# A nanobody against an immunity 22 family protein

Let's begin with a nanobody that sits with all three CDR loops against its target, an immunity 22 family protein from Priestia koreensis.

Starting nanobody: EVQLQESGGGLVQAGGSLRLSCAASGRTFSLKDMGWFRQAPGKEREFVAEINLKDGSTYYADSVKGRFTISRDNAKNTVYLQMNSLKPEDTAVYYCAANKLPGKPYQYWGQGTQVTVSS

Target: MEKQGVVSIWLGTFASTQLLDEYTFISYDEEDDIKAPFFQDFRIDLLDVDDDFMEKEKIEKPSSSLSELLEGVSYDDIIVPQLNSTHLKRSYNTIILLYNYDYKERLRSVGNVDFIAAVHYK

Structure prediction before any mutation:
């Protein structure tokens, strides 16, 4: 759901930046079909999201450290300390952040992408 | 982490032209805006120009409108500032800056490049 001052965080594994871009893109075809793989997989209502408030990155060296994965994201000095008790069970090479969105769905994982947490950034 | 590196500064006569470049490296995929600021000795850093990396829209300080043009390369990792009709008042250190969220104050800054306009 849309929620100002909250960021929802996913981690994943992608072979390339192009594949990450394709997964997170929102496209409309000529027949009014919306193709939004990430949002459809996680049942995210596009009316609750401003995609200009998405940060995403494929990281060259995979990591199981949230502080390494989230280095340099907007508000990392506020976000990362809230995740100190979160332990990753595998390495990831991809981050996806949706700002001003609070993920409330029970579905936490689809394919190689896992929902990690929703935290305050303001 | 994002690193920004400016280049193209130097000494130029009043009325001349100079082109600055800023190369972004590191985790640049979600950069939203890039821009230029300048700071003369003893003055506050001031906004010069900004380009939105998604749609290419541009914004300029009133003091440089019509004289300066911000642009980007096709790879969107380098932005340029074309400075024409330079005045001694344009003398400053020029800084490149970038952000990853709309409307947020710029969080990444370059080291700066000196531009000196002689009368």
């Amino acid at each position: 759901m849309e929620k100002q001052g909250v960021v929802s965080i996913w981690l994943g594994t992608f072979a390339s930046t192009q594949l990450l871009d394709e997964y997170t893109f929102i496209s409309y075809d000529e027949e009014d079909d919306i193709k939004a793989p990430f949002f459809q997989d996680f049942r995210i209502d596009l009316l609750d999201v401003d995609d200009d408030f998405m940060e995403k990155e494929k990281i060259e060296k995979p990591s199981s450290s949230l502080s390494e994965l989230l280095e340099g994201v907007s508000y990392d000095d506020i976000i990362v300390p809230q995740l100190n008790s979160t332990h990753l069970k595998r390495s990831y090479n991809t981050i996806i952040l949706l700002y001003n969105y609070d993920y409330k769905e029970r579905l936490r994982s689809v394919g190689n992408v896992d929902f990690i947490a929703a935290v305050h950034y303001k | 982490e994002v690193q920004l590196q400016e280049s193209g500064g130097g000494l130029v006569q009043a009325g001349g032209s100079l082109r600055l470049s800023c190369a972004a490296s590191g985790r640049t995929f979600s950069l939203k805006d890039m821009g230029w600021f300048r700071q003369a000795p003893g003055k506050e850093r001031e906004f010069v120009a900004e380009i939105n990396l998604k749609d290419g829209s541009t914004y300029y300080a009133d003091s440089v409108k019509g004289r300066f043009t911000i642009s980007r390369d096709n790879a969107k990792n380098t932005v340029y500032l074309q400075m024409n009709s330079l005045k001694p008042e344009d003398t400053a250190v020029y800084y490149c800056a970038a952000n990853k969220l709309p409307g947020k104050p710029y969080q990444y800054w370059g080291q700066g490049t000196q531009v000196t306009v002689s009368s």

Numbering is sequential along each chain, with no antibody scheme. CDR1 runs beside the target strand from Met54 to Glu57, CDR2 reaches the target's Asp52, and CDR3 rests on the loops carrying its Phe53 and Tyr75. All structures and effects here come from computation, not experiment. Each design is made from, and compared with, the best so far, which we call the template.

## CDR1 and the target strand

We start with R27Y in CDR1, which is expected to reduce affinity sharply. The binder's Arg27 lies against the target's Glu57 and Ile59 and hydrogen bonds to the backbone of Glu68, Leu69 and Glu71. With tyrosine, no reliable pose emerges, perhaps because a hydroxyl cannot replace arginine's fan of hydrogen-bond donors.

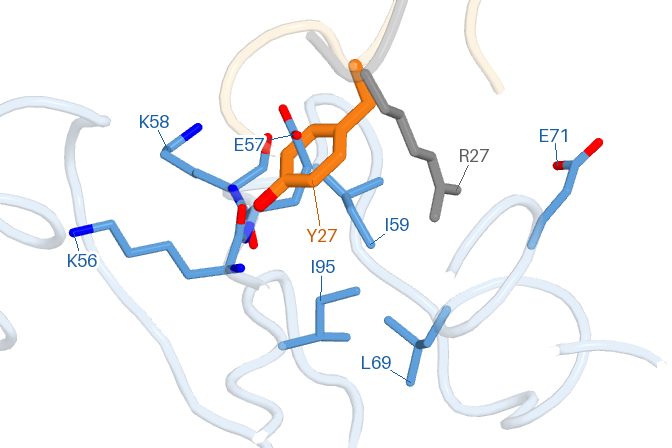
R27Y laid onto the template's pose, with the old side chain gray, the new one orange, and target residues including Glu57, Ile59 and Glu71 blue. Dashes in these pictures mark polar contacts in a single prediction; the text counts only contacts that most of the models share.

F29K, in the same loop, should also reduce predicted affinity greatly. Phe29 covers the target's Thr17, Leu20, Asp21 and Lys56, while its backbone bonds to Glu57. The lysine design cannot be placed with confidence; a positive charge beside the target's Lys56 may be unwelcome.

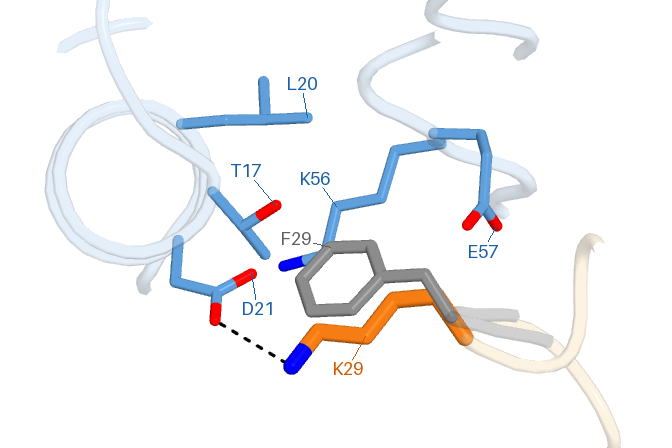
F29K beside target Thr17, Leu20, Asp21 and Lys56.

Now take F29S with D33Q, both in CDR1. Together they are expected to enhance affinity, and this becomes the template. Ser29 gives up the ring's packing but keeps the backbone bond to the target's Glu57, and adds a side-chain hydrogen bond to that residue. Position 33 makes no lasting contact before or after, though removing a negative charge may suit this acidic surface. Elsewhere, the binder's Arg27 and Lys54 gain salt bridges to target Glu71 and Asp51 respectively, while its Gln107 loses hydrogen bonds to Gly72 and Ser74. We cannot credit either edit alone.

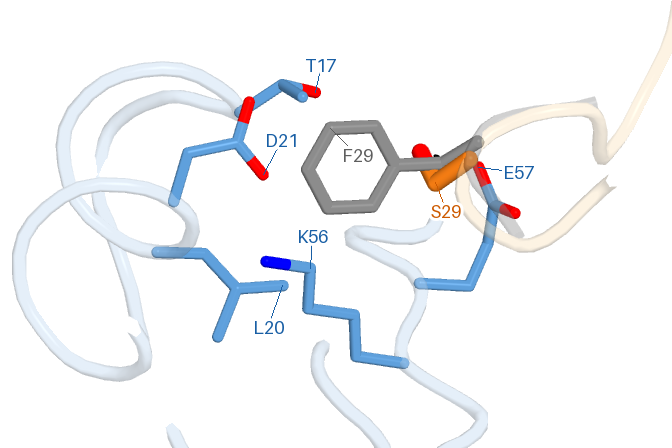
F29S with target Thr17, Asp21, Lys56 and Glu57.

Combining R27Y with S30K is expected to reduce affinity severely. The template's Ser30 nestles against the target's Glu55 and bonds to the backbone of Lys56. With both it and Arg27 replaced, the complex has no dependable arrangement. R27Y is already damaging alone, so we learn little about Lys30.

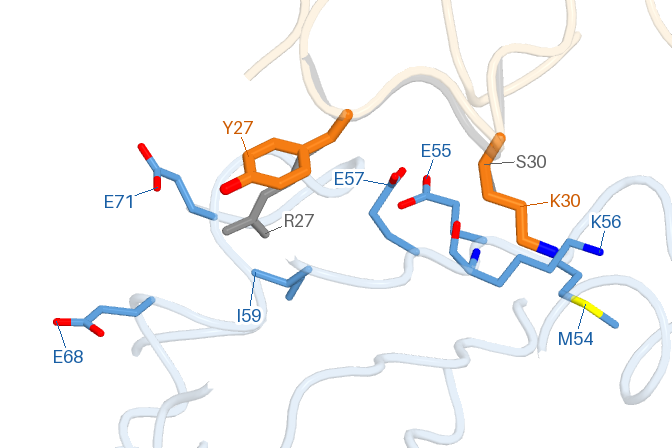
R27Y and S30K laid onto the template's pose, near target Glu55, Lys56, Glu57 and Glu71.

## Across the three loops

For K54N in CDR2 with Y108T in CDR3, we expect a large reduction in affinity. Lys54 pairs with the target's Asp51 and Asp52, and Tyr108 bonds to the backbone of its Gly72. The new pose is uncertain. Asparagine lacks the charge and threonine the reach, so either could be responsible.

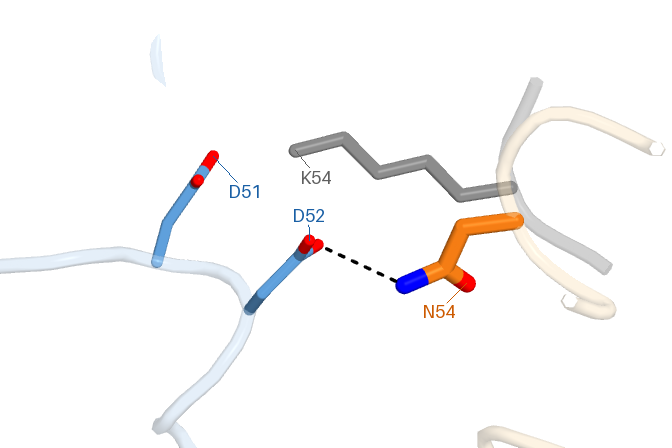
K54N beside target Asp51 and Asp52.

Next, S30T in CDR1 with L101V in CDR3 is expected to reduce affinity steeply. Leu101 sits among the target's Phe53, Ser74, Tyr75 and Tyr99, and this design finds no convincing fit. Valine may be too short for that aromatic patch, or threonine's extra methyl may crowd the target strand.

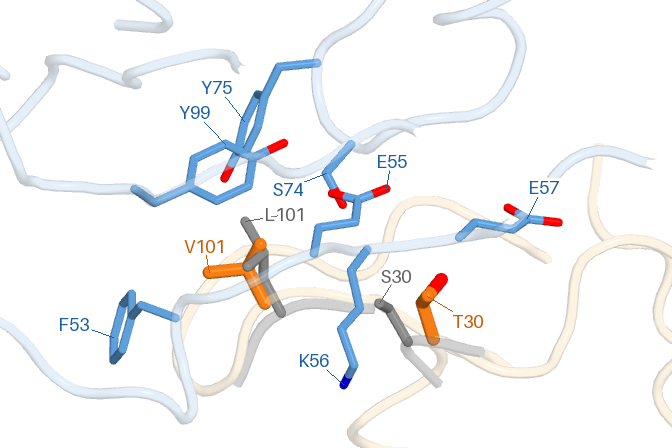
L101V and S30T with target Phe53, Glu55, Lys56, Tyr75 and Tyr99.

What about R27S, back in CDR1? Expected affinity is greatly reduced, and the nanobody's placement becomes doubtful. Serine can hydrogen bond, but it probably cannot reach the target backbone around Leu69, and it has no charge to offer the target's Glu71.

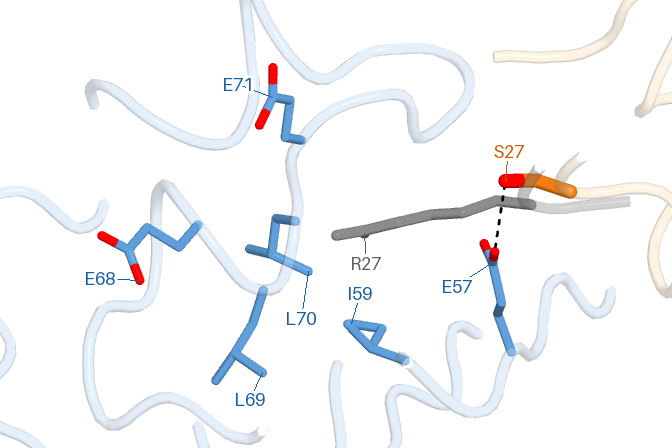
R27S near target Glu57, Ile59, Glu68, Leu69 and Glu71.

K54H in CDR2 and P102Y in CDR3 are together expected to reduce affinity substantially. Histidine, usually neutral, is a poor substitute for lysine beside the target's aspartates. Pro102 rests against target Asp52 and Phe53, and tyrosine there adds bulk while freeing the backbone. With no trustworthy pose, both remain possible explanations.

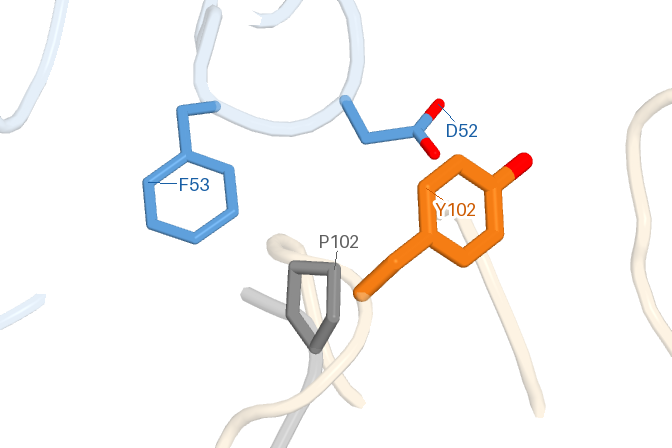
P102Y beside target Asp52 and Phe53.

## CDR3 and the surface around the target's Tyr75

L101M, alone in CDR3, is expected to enhance affinity, and we carry it forward. Methionine touches the same target residues as leucine: Phe53, Ser74, Tyr75 and Tyr99. The contacts therefore don't explain the gain, although a longer, more flexible chain may settle better among aromatic rings.

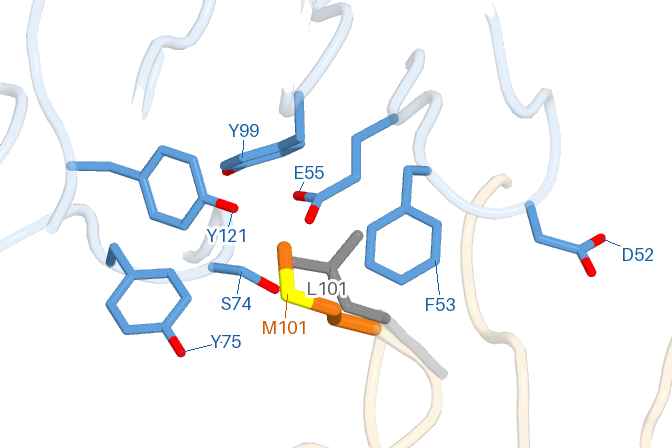
L101M among target Phe53, Ser74, Tyr75 and Tyr99.

Further along CDR3, K104E with Q107R enhances expected affinity, and both edits join the template. Lys104 merely leans on the target's Ser74 and Tyr75, whereas Glu104 hydrogen bonds to Tyr75 and forms a salt bridge with Lys122. Gln107, which in the L101M model again bonds to target Ser74, gives way to an arginine that lies against Gly72, bonds to the Val73 backbone and pairs with Asp76. Each new charge meets an opposite one, which plausibly explains their joint benefit.

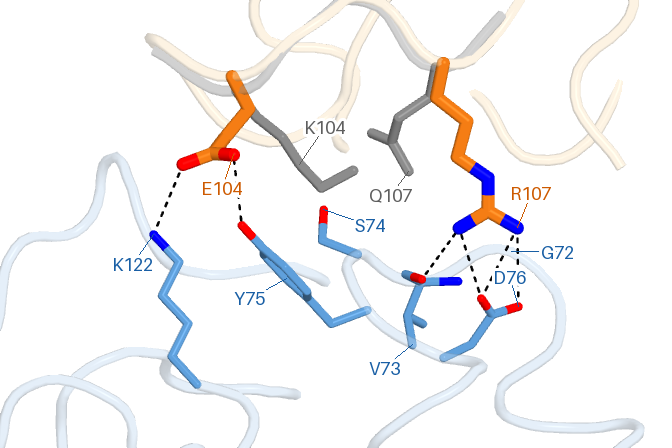
K104E and Q107R with target Gly72, Val73, Tyr75, Asp76 and Lys122.

## The CDR1 and CDR3 sides of the interface

Returning to CDR1, S29Y is expected to reduce affinity. Tyrosine keeps the backbone bond to the target's Glu57, reaches Thr17 and Lys56, and hydrogen bonds to Asp21. But serine's side-chain bond to Glu57 goes, as does a backbone bond there from the binder's Thr28. Its Arg107 trades target Gly72 and Val73 for a salt bridge with Asp77, and its Met101 picks up Tyr121. The new contacts apparently do not repay those lost.

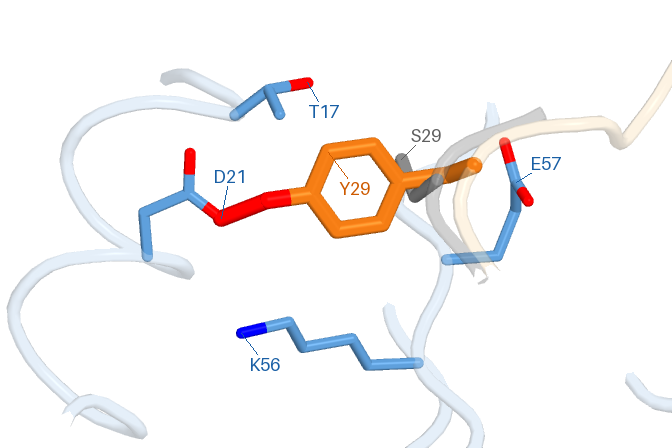
S29Y with target Thr17, Asp21, Lys56 and Glu57.

With R27V, also in CDR1, we expect affinity to be heavily reduced. No credible pose is found. Valine might preserve some packing on the target's Ile59, but its side chain cannot donate the hydrogen bonds that arginine makes to the backbone nearby.

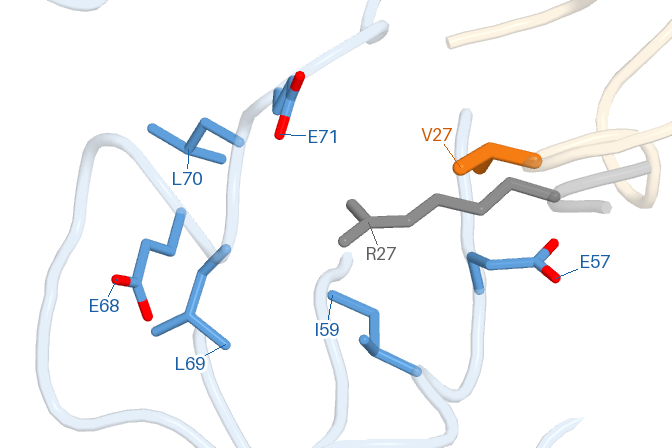
R27V near target Glu57, Ile59, Leu69 and Glu71.

In CDR3, E104D with R107L is expected to reduce affinity by a wide margin. Asp104 still bonds to the target's Tyr75 but loses Lys122, presumably because it is shorter. Leu107 only rests on target Ser74, giving up Gly72, Val73 and the Asp76 salt bridge. The binder's Lys100 also loses its bond to the Gly72 backbone. Charge pairing seems to matter here, though we cannot separate the edits.

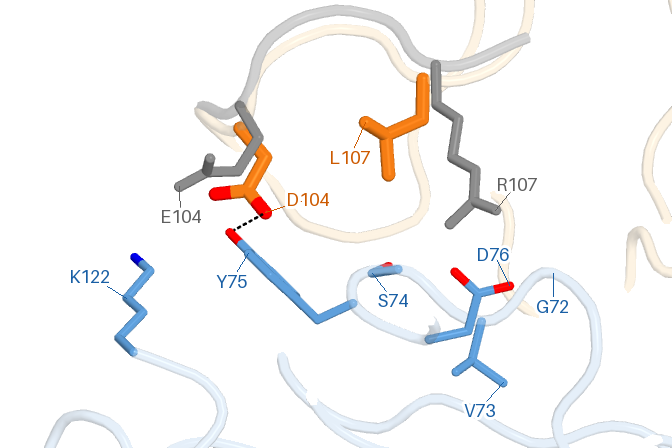
E104D and R107L with target Ser74, Tyr75, Asp76 and Lys122.

S30D in CDR1 plus K54S in CDR2 brings a large reduction in expected affinity. The binding geometry is unresolved. Aspartate may be repelled by the target's Glu55, where serine fits closely, while Ser54 cannot form salt bridges with target Asp51 and Asp52.

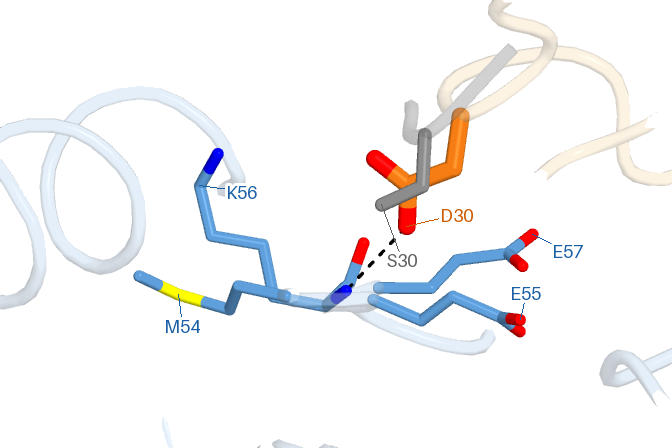
S30D beside target Met54, Glu55, Lys56 and Glu57.

Consider S29R in CDR1: it is expected to reduce affinity strongly. Arginine gains a salt bridge with the target's Asp21, touches Thr17, Lys56 and Glu57, and keeps the backbone bond. Yet serine's side-chain bond disappears, and the binder's Arg107 again lets go of target Gly72 and Val73. Bulk here may shift the whole nanobody, and, as with lysine, positive charge near target Lys56 may add to the cost.

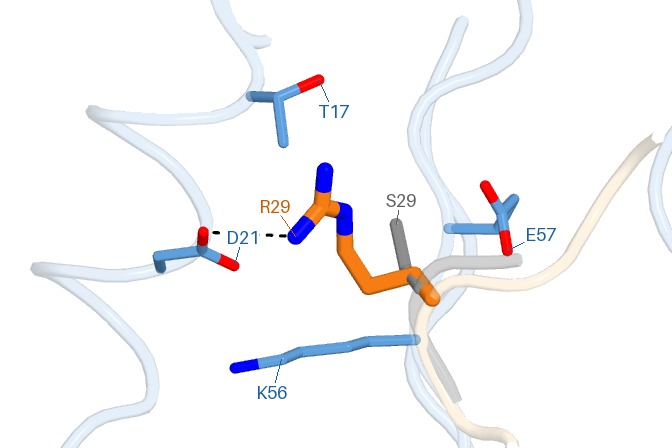
S29R with target Thr17, Asp21, Lys56 and Glu57.

Pair G26L in CDR1 with Y108F in CDR3, and expected affinity is much reduced. Gly26 only grazes the target's Glu57, but leucine could restrict the loop's shape. Phenylalanine lacks the hydroxyl that tyrosine can offer the target's Gly72 backbone. The design has no well-defined pose, and either edit could be the cause.

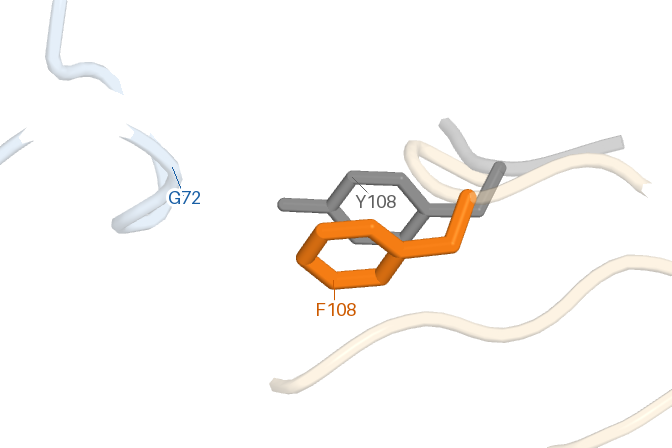
Y108F beside target Gly72.

## The whole interface

The best design carries F29S, D33Q, L101M, K104E and Q107R. Together these edits are expected to enhance affinity greatly over the start, and the interface is predicted with confidence.

Final nanobody: EVQLQESGGGLVQAGGSLRLSCAASGRTSSLKQMGWFRQAPGKEREFVAEINLKDGSTYYADSVKGRFTISRDNAKNTVYLQMNSLKPEDTAVYYCAANKMPGEPYRYWGQGTQVTVSS

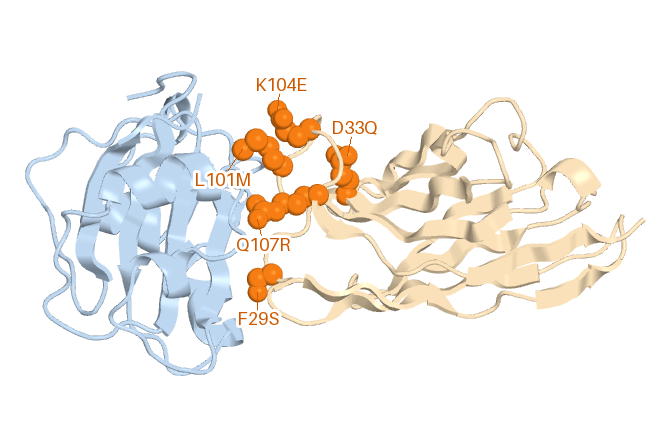
The final complex, with the target pale blue, the binder pale orange, and side chains that differ from the start as orange spheres.

So what does this target want? In CDR1, the predictions favor arginine at 27, bonding to the target backbone, and a small polar residue at 29, where serine meets the target's Glu57. In CDR3, they favor a flexible hydrophobic methionine at 101 against the aromatic patch, with glutamate at 104 and arginine at 107 facing the target's Lys122 and Asp76.

They also favor keeping the binder's small Gly26 and Ser30, positive Lys54, rigid Pro102 and hydroxyl-bearing Tyr108, though that evidence comes only from paired edits. They argue against replacing Arg27, placing large or positive side chains at 29, or giving up the CDR3 salt bridges.